The surface this antibody covered on copper resistance protein C, from Pseudomonas syringae pv. tomato, consisted of two short stretches of strand and the loops adjoining them. It offered exposed backbone for hydrogen bonds, charged side chains and some hydrophobic ground for packing.

Target sequence: HPKLVSSTPAEGSEGAAPAKIELHFSENLVTQFSGAKLVMTAMPGMEHSPMAVKAAVSGGGDPKTMVITPASPLTAGTYKVDWRAVSSDTHPITGSVTFKVK

Starting antibody Fv: VH: EVQLVQSGAEVKKPGSSVKVSCKASGGTFSDADISWVRQAPGQGLEWMGGIFLDLDKTNYAQKFQGRVTITADESTSTAYMELSSLRSEDTAVYYCARTPLDDAMLPDSWGQGTLVTVSS VL: NFMLTQPHSVSESPGKTVTISCTRSSGSFEGSLFYWYQQRPGSAPTTVIYRNNNLPSGVPDRFSGSIDSSSNSASLTISGLKTEDEADYYCQSLDLIAEESVFGGGTKLTVL

Here is the predicted structure of the unmutated complex.
């Protein structure tokens, strides 16, 4: 089963708006069945229902890497990446990464 | 339990387009694949493509690439299949099917089918 | 691209056992999943086997699925045949690596 090994931004981190979000997995991904969505869950001082953030999902050249590129620079707030990873073992695995942007 | 209800039968002329809807009720819409499968009269099943609703990601059979567009509207729990440049061989019953994207990947619901007749 | 070959028809008496084959023309079973569907006349298909050999809730346990990678084939076996099993049966191969989904041509099962 694929596992999330690391991400940039890291889980629970706070920092400047990233130009790209990278997810690094333990196994090669099946591209068609793997992907992610980016949502915003809070603005500074106010949590809200998840709001979709337009982003493109691509491979990173490395078959174990998923890259999420926001369509516009991320504003300050709390963001969550909901991902699905499928490898040649045919079992879908899901998870998330949460980070903050100052 | 999710139930899928499709739009009604259509009669179309060659060269036109058809858009078939597939409305889900009775469960979670967004955690599934919606696939489209057709069956010409007296023939077998043919996979056309699908949409992974959780990723808003489409896949198309090579035979239909460029002629088929699959979309979804989460606010109405409805998936759509549009087939363009219709020919007489596109006369078929068109089915939608739902597969939850959990470890089972069990196709658990099929729509009732939509007959599309293409004739001059 | 690959094809799935099924016999056009099979028949057998009530109480007996049938096996419907599904042979893949090319490629590896690695990253592939096989599904079986039952379709009665005028009705939408229903799933009788998923992920090679698993039985959905409500499908009688006299239905079973198997795969044989050495012959590049999948099989649906129905034991204790009943007249209600008379239907068309389709196999489907979902190839996650090749990103392809293909149905077999279908098999008409007649229960005499």
């Amino acid at each position: 089963h694929p596992k999330l090994v690391s991400s940039t931004p890291a889980e629970g981190s706070e920092g400047a708006a990233p130009a790209k979000i990278e997810l690094h997995f333990s196994e090669n991904l099946v591209t068609q069945f793997s992907g992610a969505k980016l949502v915003m869950t809070a603005m500074p001082g106010m949590e809200h229902s998840p709001m979709a953030v337009k982003a493109a999902v691509s491979g990173g050249g490395d078959p174990k890497t998923m890259v999420i590129t926001p369509a516009s620079p991320l504003t300050a707030g709390t963001y969550k990446v909901d991902w699905r990873a499928v490898s040649s073992d045919t079992h879908p695995i899901t998870g998330s990464v949460t980070f903050k942007v100052k | 339990e999710v139930q899928l209800v499709q739009s009604g039968a259509e009669v179309k002329k060659p060269g036109s387009s058809v858009k078939v809807s597939c409305k889900a009720s009775g469960g979670t819409f967004s955690d599934a694949d919606i696939s489209w499968v057709r069956q010409a009269p007296g023939q077998g099943l043919e996979w056309m493509g699908g949409i992974f609703l959780d990723l808003d990601k489409t896949n198309y059979a090579q035979k239909f690439q460029g002629r088929v567009t699959i979309t979804a509207d989460e606010s109405t729990s409805t998936a759509y299949m549009e087939l363009s440049s219709l020919r007489s061989e596109d006369t078929a019953v068109y089915y939608c099917a739902r597969t939850p994207l959990d470890d089972a990947m069990l196709p658990d619901s099929w729509g009732q089918g939509t007959l599309v007749t293409v004739s001059s | 691209n690959f094809m799935l070959t099924q016999p056009h028809s099979v028949s057998e008496s009530p109480g007996k056992t049938v096996t419907i084959s599904c042979t893949r023309s090319s490629g590896s079973f690695e990253g592939s999943l096989f599904y079986w569907y039952q379709q009665r006349p005028g009705s939408a298909p229903t799933t009788v086997i998923y992920r090679n050999n698993n039985l959905p809730s409500g499908v009688p346990d006299r239905f079973s699925g198997s795969i044989d990678s050495s012959s590049n084939s999948a099989s649906l076996t129905i034991s204790g045949l009943k007249t209600e099993d008379e239907a068309d049966y389709y196999c489907q191969s979902l190839d996650l690596i090749a990103e392809e989904s293909v149905f077999g041509g279908g098999t008409k099962l007649t229960v005499l």

All structures and binding effects described here were computed, and none was measured. HC and LC mark the binder's heavy and light chains, each numbered sequentially rather than by an antibody convention.

In the starting model, the CDR-H2 loop lay against target Q32 through K37 and reached target R84. CDR-H3 met target H91 and P92, while the LC loops touched target Q32, F33, S88, T90 and H91. Each trial was compared with the baseline, meaning the best design up to that point.

Trial 1 made the replacement HC F52I in CDR-H2, where the phenylalanine rested against target Q32, F33 and R84. Computed binding was essentially unchanged, and the baseline stayed. In a shifted pose, isoleucine kept target Q32 and F33 but traded R84 for S34, while HC D31 formed a salt bridge with target R84. An aliphatic side chain could apparently stand in for the ring.

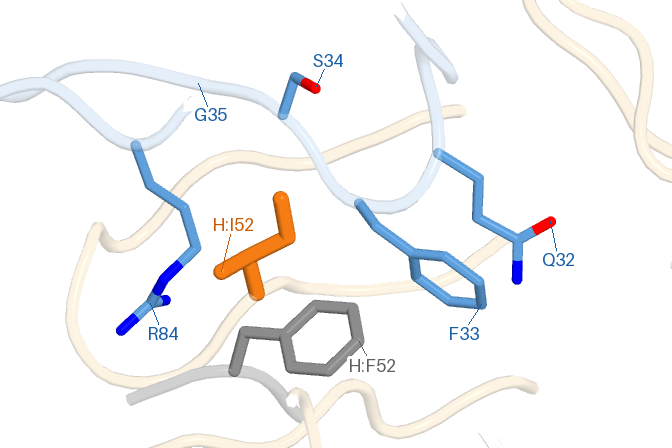
HC F52I, with the old side chain in gray, the new one in orange and target Q32, F33, S34, G35 and R84 in blue. Each close-up shows one of several predicted models, with close polar atoms joined by dashes; the text counts only contacts that most of the models share.

Trial 2 combined HC M105K, LC G31N and LC L96F. The methionine touched target P92, the glycine grazed target S88 and T90, and the leucine lay against target F33 and T90. The combination scored far below the baseline. No reliable pose emerged, so contacts could not explain the drop, and no single replacement could be blamed.

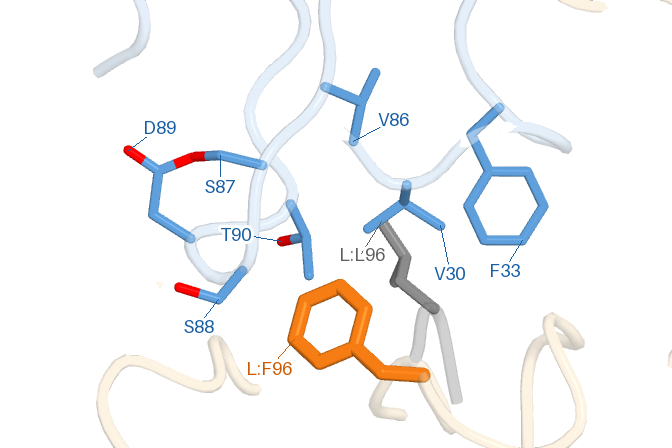
LC L96F with target V30, F33 and V86 through T90.

In trial 3, HC L55Q put a polar amide in place of a CDR-H2 leucine that contacted target G35, A36 and R84. Predicted affinity was probably lower, and leucine stayed. Glutamine hydrogen-bonded to the target A36 backbone and reached target V57, but the pose moved and HC D54 lost its bonds to target K37 and R84. The site may prefer a hydrophobic side chain.

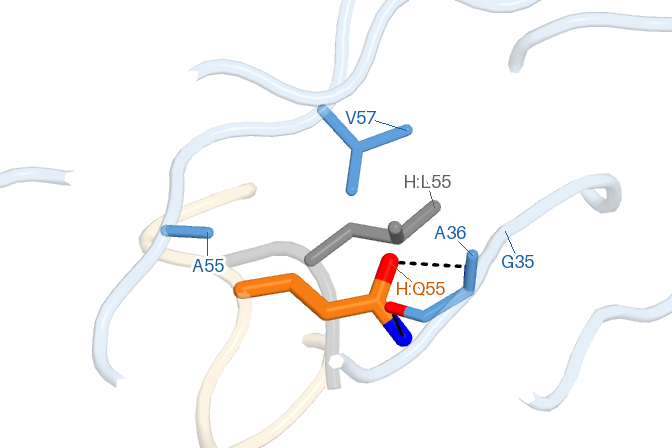
HC L55Q with target G35, A36, A55 and V57, the old binder superimposed on the new pose.

Trial 4 introduced HC F52Y, HC D56Y and LC L96W together. The phenylalanine had contacted target Q32, F33 and R84, the aspartate had brushed target K37, and the leucine had met target F33 and T90. Computed binding went down sharply, and the binder could not be placed with confidence. As in trial 2, LC position 96 had become aromatic, which made crowding there a possible but unproven cause.

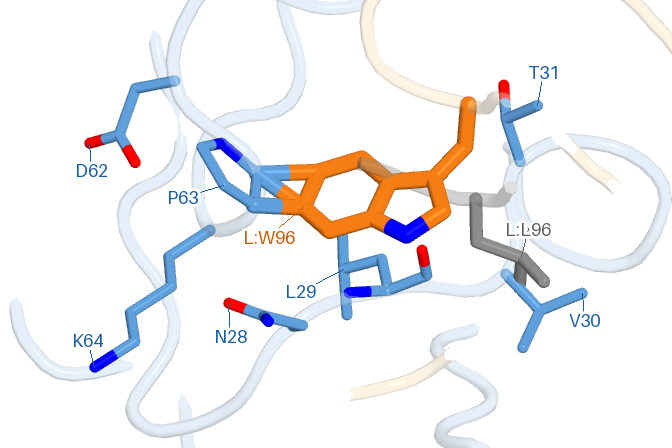
LC L96W with target N28 through T31 and D62 through K64, the old binder overlaid on the new pose.

Trial 5, LC E30G, removed a CDR-L1 side chain that only skimmed target S88. The replacement was predicted to be tolerated, without a gain, and was not kept. Glycine made no lasting target contact, and target Q32 exchanged a hydrogen bond with HC N59 for one with LC E99. The original glutamate seemed to contribute little.

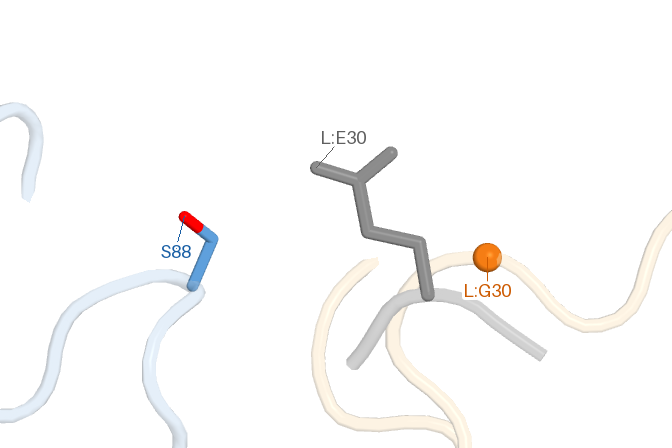
LC E30G beside target S88.

Trial 6 tested HC D54Y in CDR-H2. The aspartate formed a salt bridge with target R84 and used its own backbone to hydrogen-bond to target K37. The variant scored about level with the baseline, which stood. Tyrosine preserved the backbone bond, leaned on target K37 and D82, and hydrogen-bonded to the latter. The pose also shifted, and bonds lost here and elsewhere may have offset these gains.

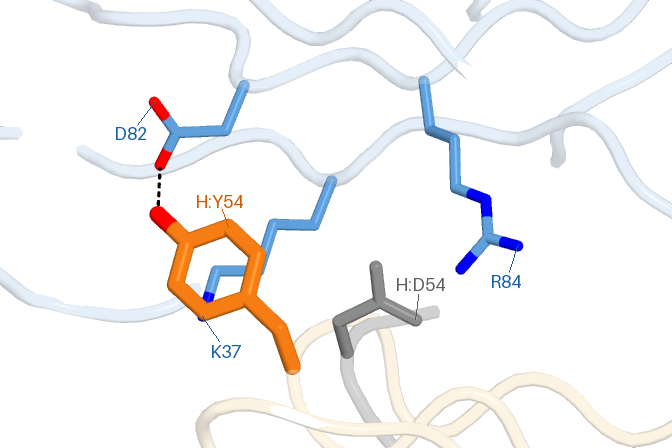
HC D54Y with target K37, D82 and R84.

In trial 7, LC L33Y changed a CDR-L1 leucine that sat against target T90. Predicted affinity was higher, and this design became the baseline. Tyrosine lay against target D89, while framework residue HC W47 met target F33 and the HC D102 backbone bonded to target H91. The larger ring may have seated the binder more favorably, even though the salt bridge between HC D54 and target R84 disappeared.

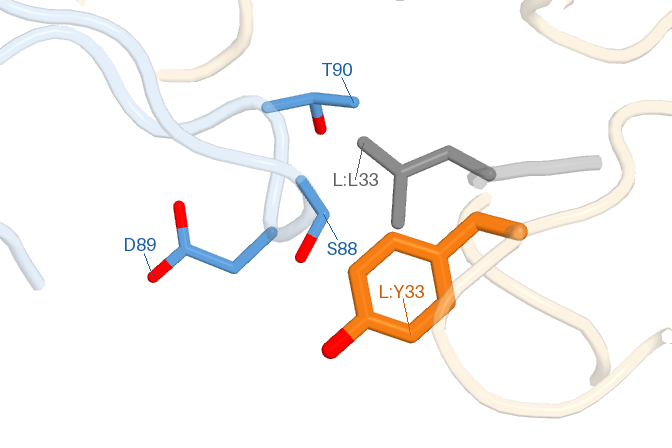
LC L33Y with target S88, D89 and T90, the old binder superimposed on the new pose.

Trial 8 made LC R51N in CDR-L2, where arginine now hydrogen-bonded to the backbone of target D89. The result was inferior by the score, so arginine stayed. Asparagine held no consistent contact with the target, and HC contacts around target Q32 rearranged. The shorter side chain probably could not span the gap to the loop.

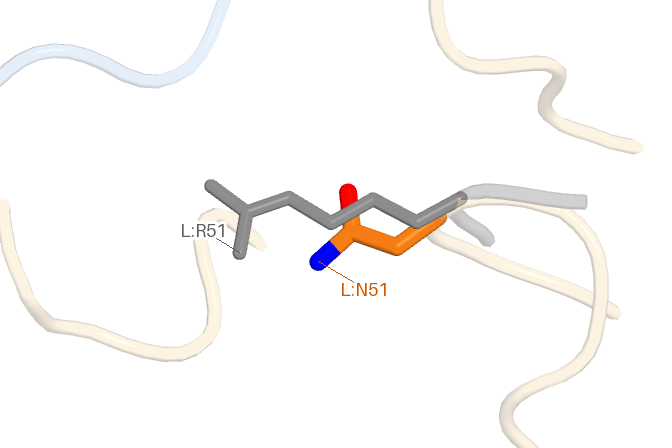
LC R51N, with the old binder overlaid on the new pose and no target residue near enough to draw.

Trial 9 brought HC D54S, at an aspartate whose remaining contact was its backbone hydrogen bond to target K37. Computed binding went up slightly, and serine joined LC Y33 in the baseline. The backbone bond persisted and no other contact changed, leaving the small gain without a clear structural explanation.

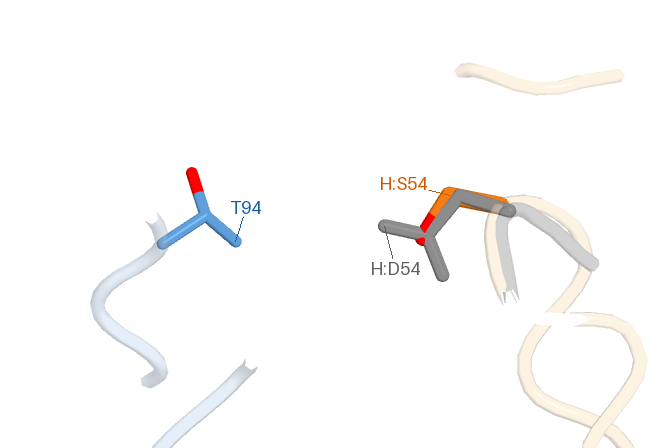
HC D54S with target T94.

Trial 10, HC L55A, shortened the leucine that by then lay across target G35, A36, K37 and R84. It was predicted to be severely damaging. Alanine still touched target G35 and A36 but no longer reached K37 or R84, and the pose shifted, breaking hydrogen bonds to target Q32. A methyl group was likely too small to brace CDR-H2 against both strands.

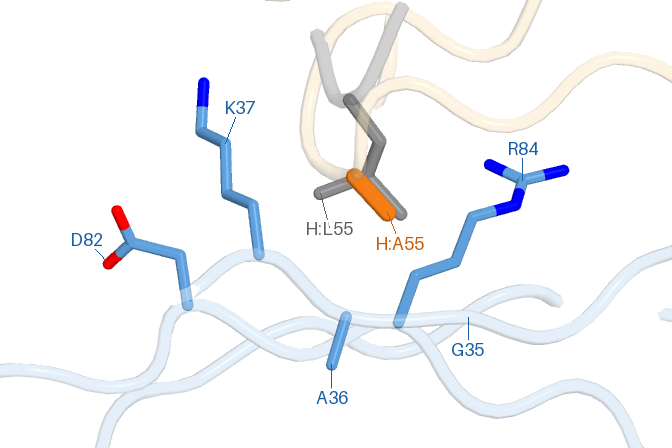
HC L55A with target G35, A36, K37, D82 and R84.

In trial 11, HC S54W put an indole on the residue whose backbone bonded to target K37. This design scored below the baseline. Tryptophan retained that bond and added packing against target K37 and D82, so the contacts alone did not account for the loss. Since tyrosine had been tolerated on an earlier baseline, bulk as such was an unlikely explanation, though tryptophan lacked tyrosine's hydrogen bond to target D82.

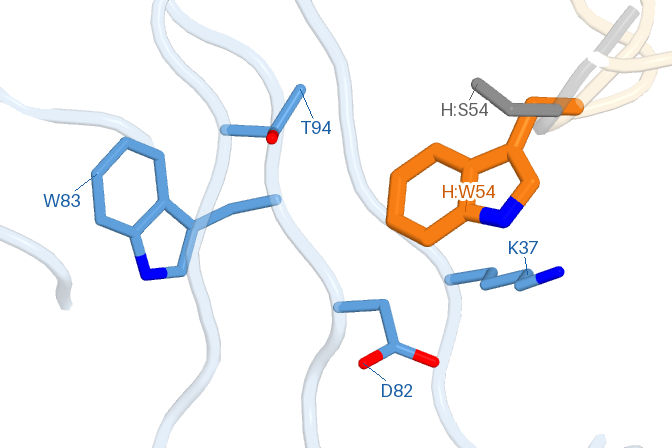
HC S54W with target K37, D82, W83 and T94.

Trial 12 made LC L55R at a CDR-L2 leucine with no sustained target contact. Predicted affinity was about the same, and the baseline held. Arginine did not engage the target either, which probably explained why the added charge mattered so little.

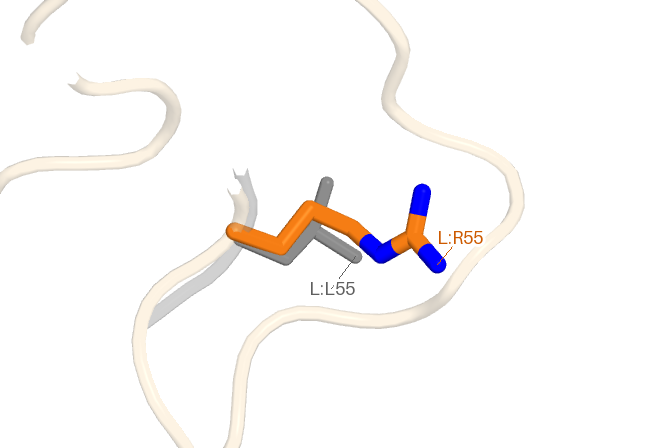
LC L55R, with no target residue within drawing range.

Trial 13 combined HC L55V, HC M105V and LC S101I. The leucine covered target G35, A36, K37 and R84, the CDR-H3 methionine now touched target F33 and T90, and the CDR-L3 serine had no regular target partner. Computed binding went up by a large margin, and all three replacements entered the baseline.

HC V55 contacted target G35, A36, W83 and R84, still spanning both strands. HC V105 kept the methionine's partners, and LC I101 added a hydrophobic contact with target F33. Elsewhere, HC A104 met target V86 and LC R51 hydrogen-bonded to target T90. Better burial of target F33 and the lower flexibility of beta-branched side chains were plausible reasons, but none of these replacements was tested alone.

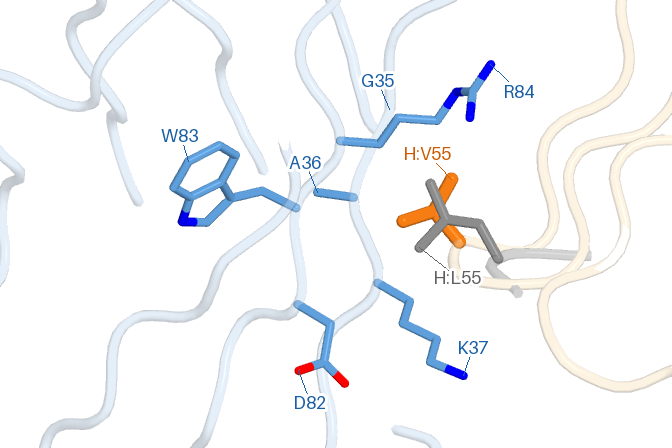
HC L55V with target G35 through K37 and D82 through R84.

Trial 14, LC F34V, changed a CDR-L1 phenylalanine that had no stable contact with the target. It was neither superior nor inferior by the score and was not adopted. Valine likewise stayed out of the interface, suggesting that this position played little direct part in recognition.

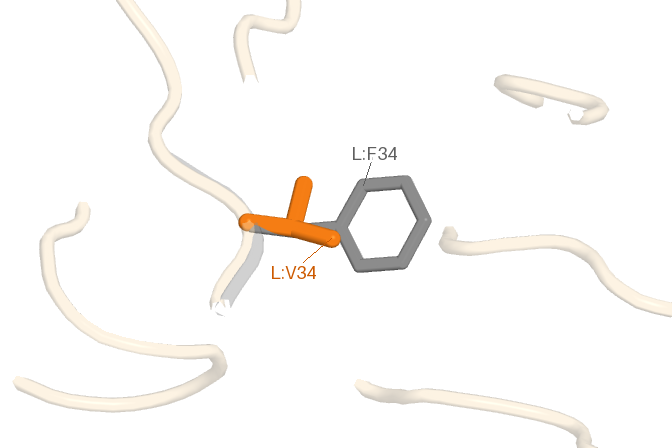
LC F34V, with no target residue close enough to appear.

In trial 15, HC L101W enlarged a CDR-H3 residue that made only glancing contact with target P92. Computed binding hardly moved, and leucine was retained. Tryptophan settled against target H91, but this contact may have been too peripheral to matter.

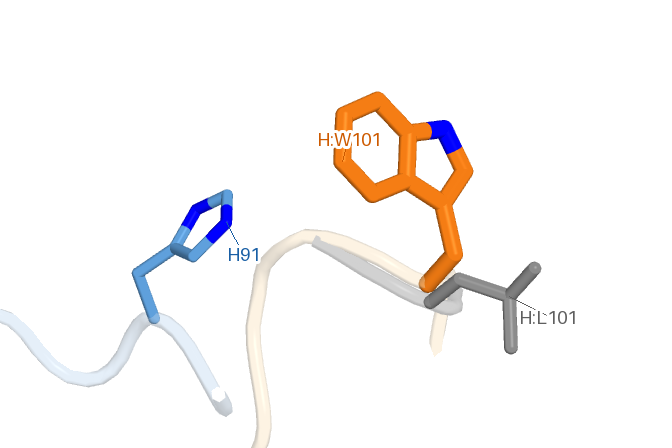
HC L101W beside target H91.

Trial 16 tested LC E99S in CDR-L3. Glutamate lay along target V30, T31 and Q32 and hydrogen-bonded to the backbones of the latter two. Serine was predicted to be tolerated but not advantageous, so the baseline remained. It covered less of the loop yet preserved those hydrogen bonds, implying that neither length nor charge was essential. Meanwhile, target K37 lost its bond to HC S54 and gained a salt bridge with HC D56.

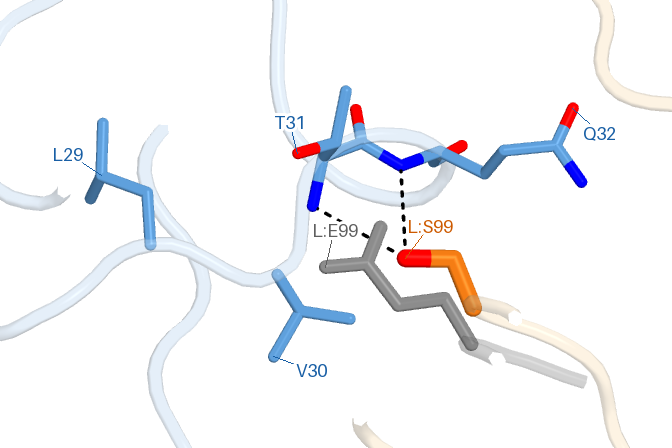
LC E99S with target L29, V30, T31 and Q32.

The best design overall came from trial 13 and scored far above the starting antibody. It carried HC D54S, HC L55V, HC M105V, LC L33Y and LC S101I, and its interface was predicted with confidence.

Final sequence: VH: EVQLVQSGAEVKKPGSSVKVSCKASGGTFSDADISWVRQAPGQGLEWMGGIFLSVDKTNYAQKFQGRVTITADESTSTAYMELSSLRSEDTAVYYCARTPLDDAVLPDSWGQGTLVTVSS VL: NFMLTQPHSVSESPGKTVTISCTRSSGSFEGSYFYWYQQRPGSAPTTVIYRNNNLPSGVPDRFSGSIDSSSNSASLTISGLKTEDEADYYCQSLDLIAEEIVFGGGTKLTVL

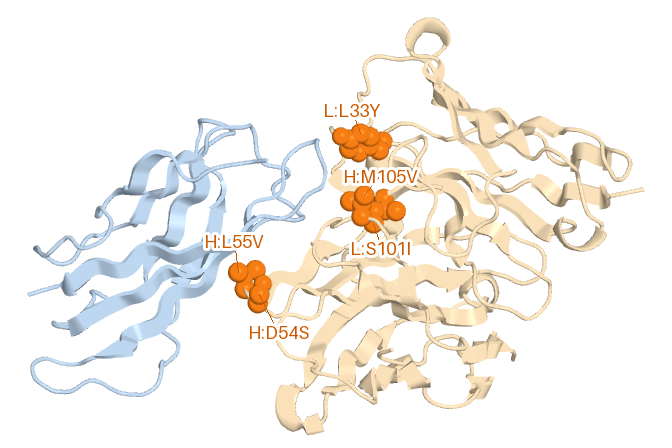
The whole final complex, with the target in pale blue, the binder in pale orange and side chains that differ from the start as orange spheres.

Taken together, the predictions favored a binder that surrounded target F33 with hydrophobic side chains, here HC W47, HC F52, HC V105, LC L94 and LC I101. They also favored a medium-sized aliphatic residue at HC position 55, leucine or valine, reaching from target G35 and A36 across to R84. Polar contacts flanked this packing: HC K57, HC N59 and LC E99 bonded to the target backbone around Q32, and HC D33 paired with target R84. On the other target loop, the preferred arrangement had tyrosine at LC position 33 against target D89, a long hydrogen-bond donor at LC position 51 reaching target T90, and HC A104 against target V86 and P92. Serine had a slight edge at HC position 54.

The predictions argued against alanine, and probably glutamine, at HC position 55, tryptophan at HC position 54 and asparagine at LC position 51. Aromatics at LC position 96 deserved caution, although they appeared only alongside other replacements. Extra contact did not by itself raise predicted affinity, and the best-scoring design combined compact hydrophobic packing with hydrogen bonds to both target loops.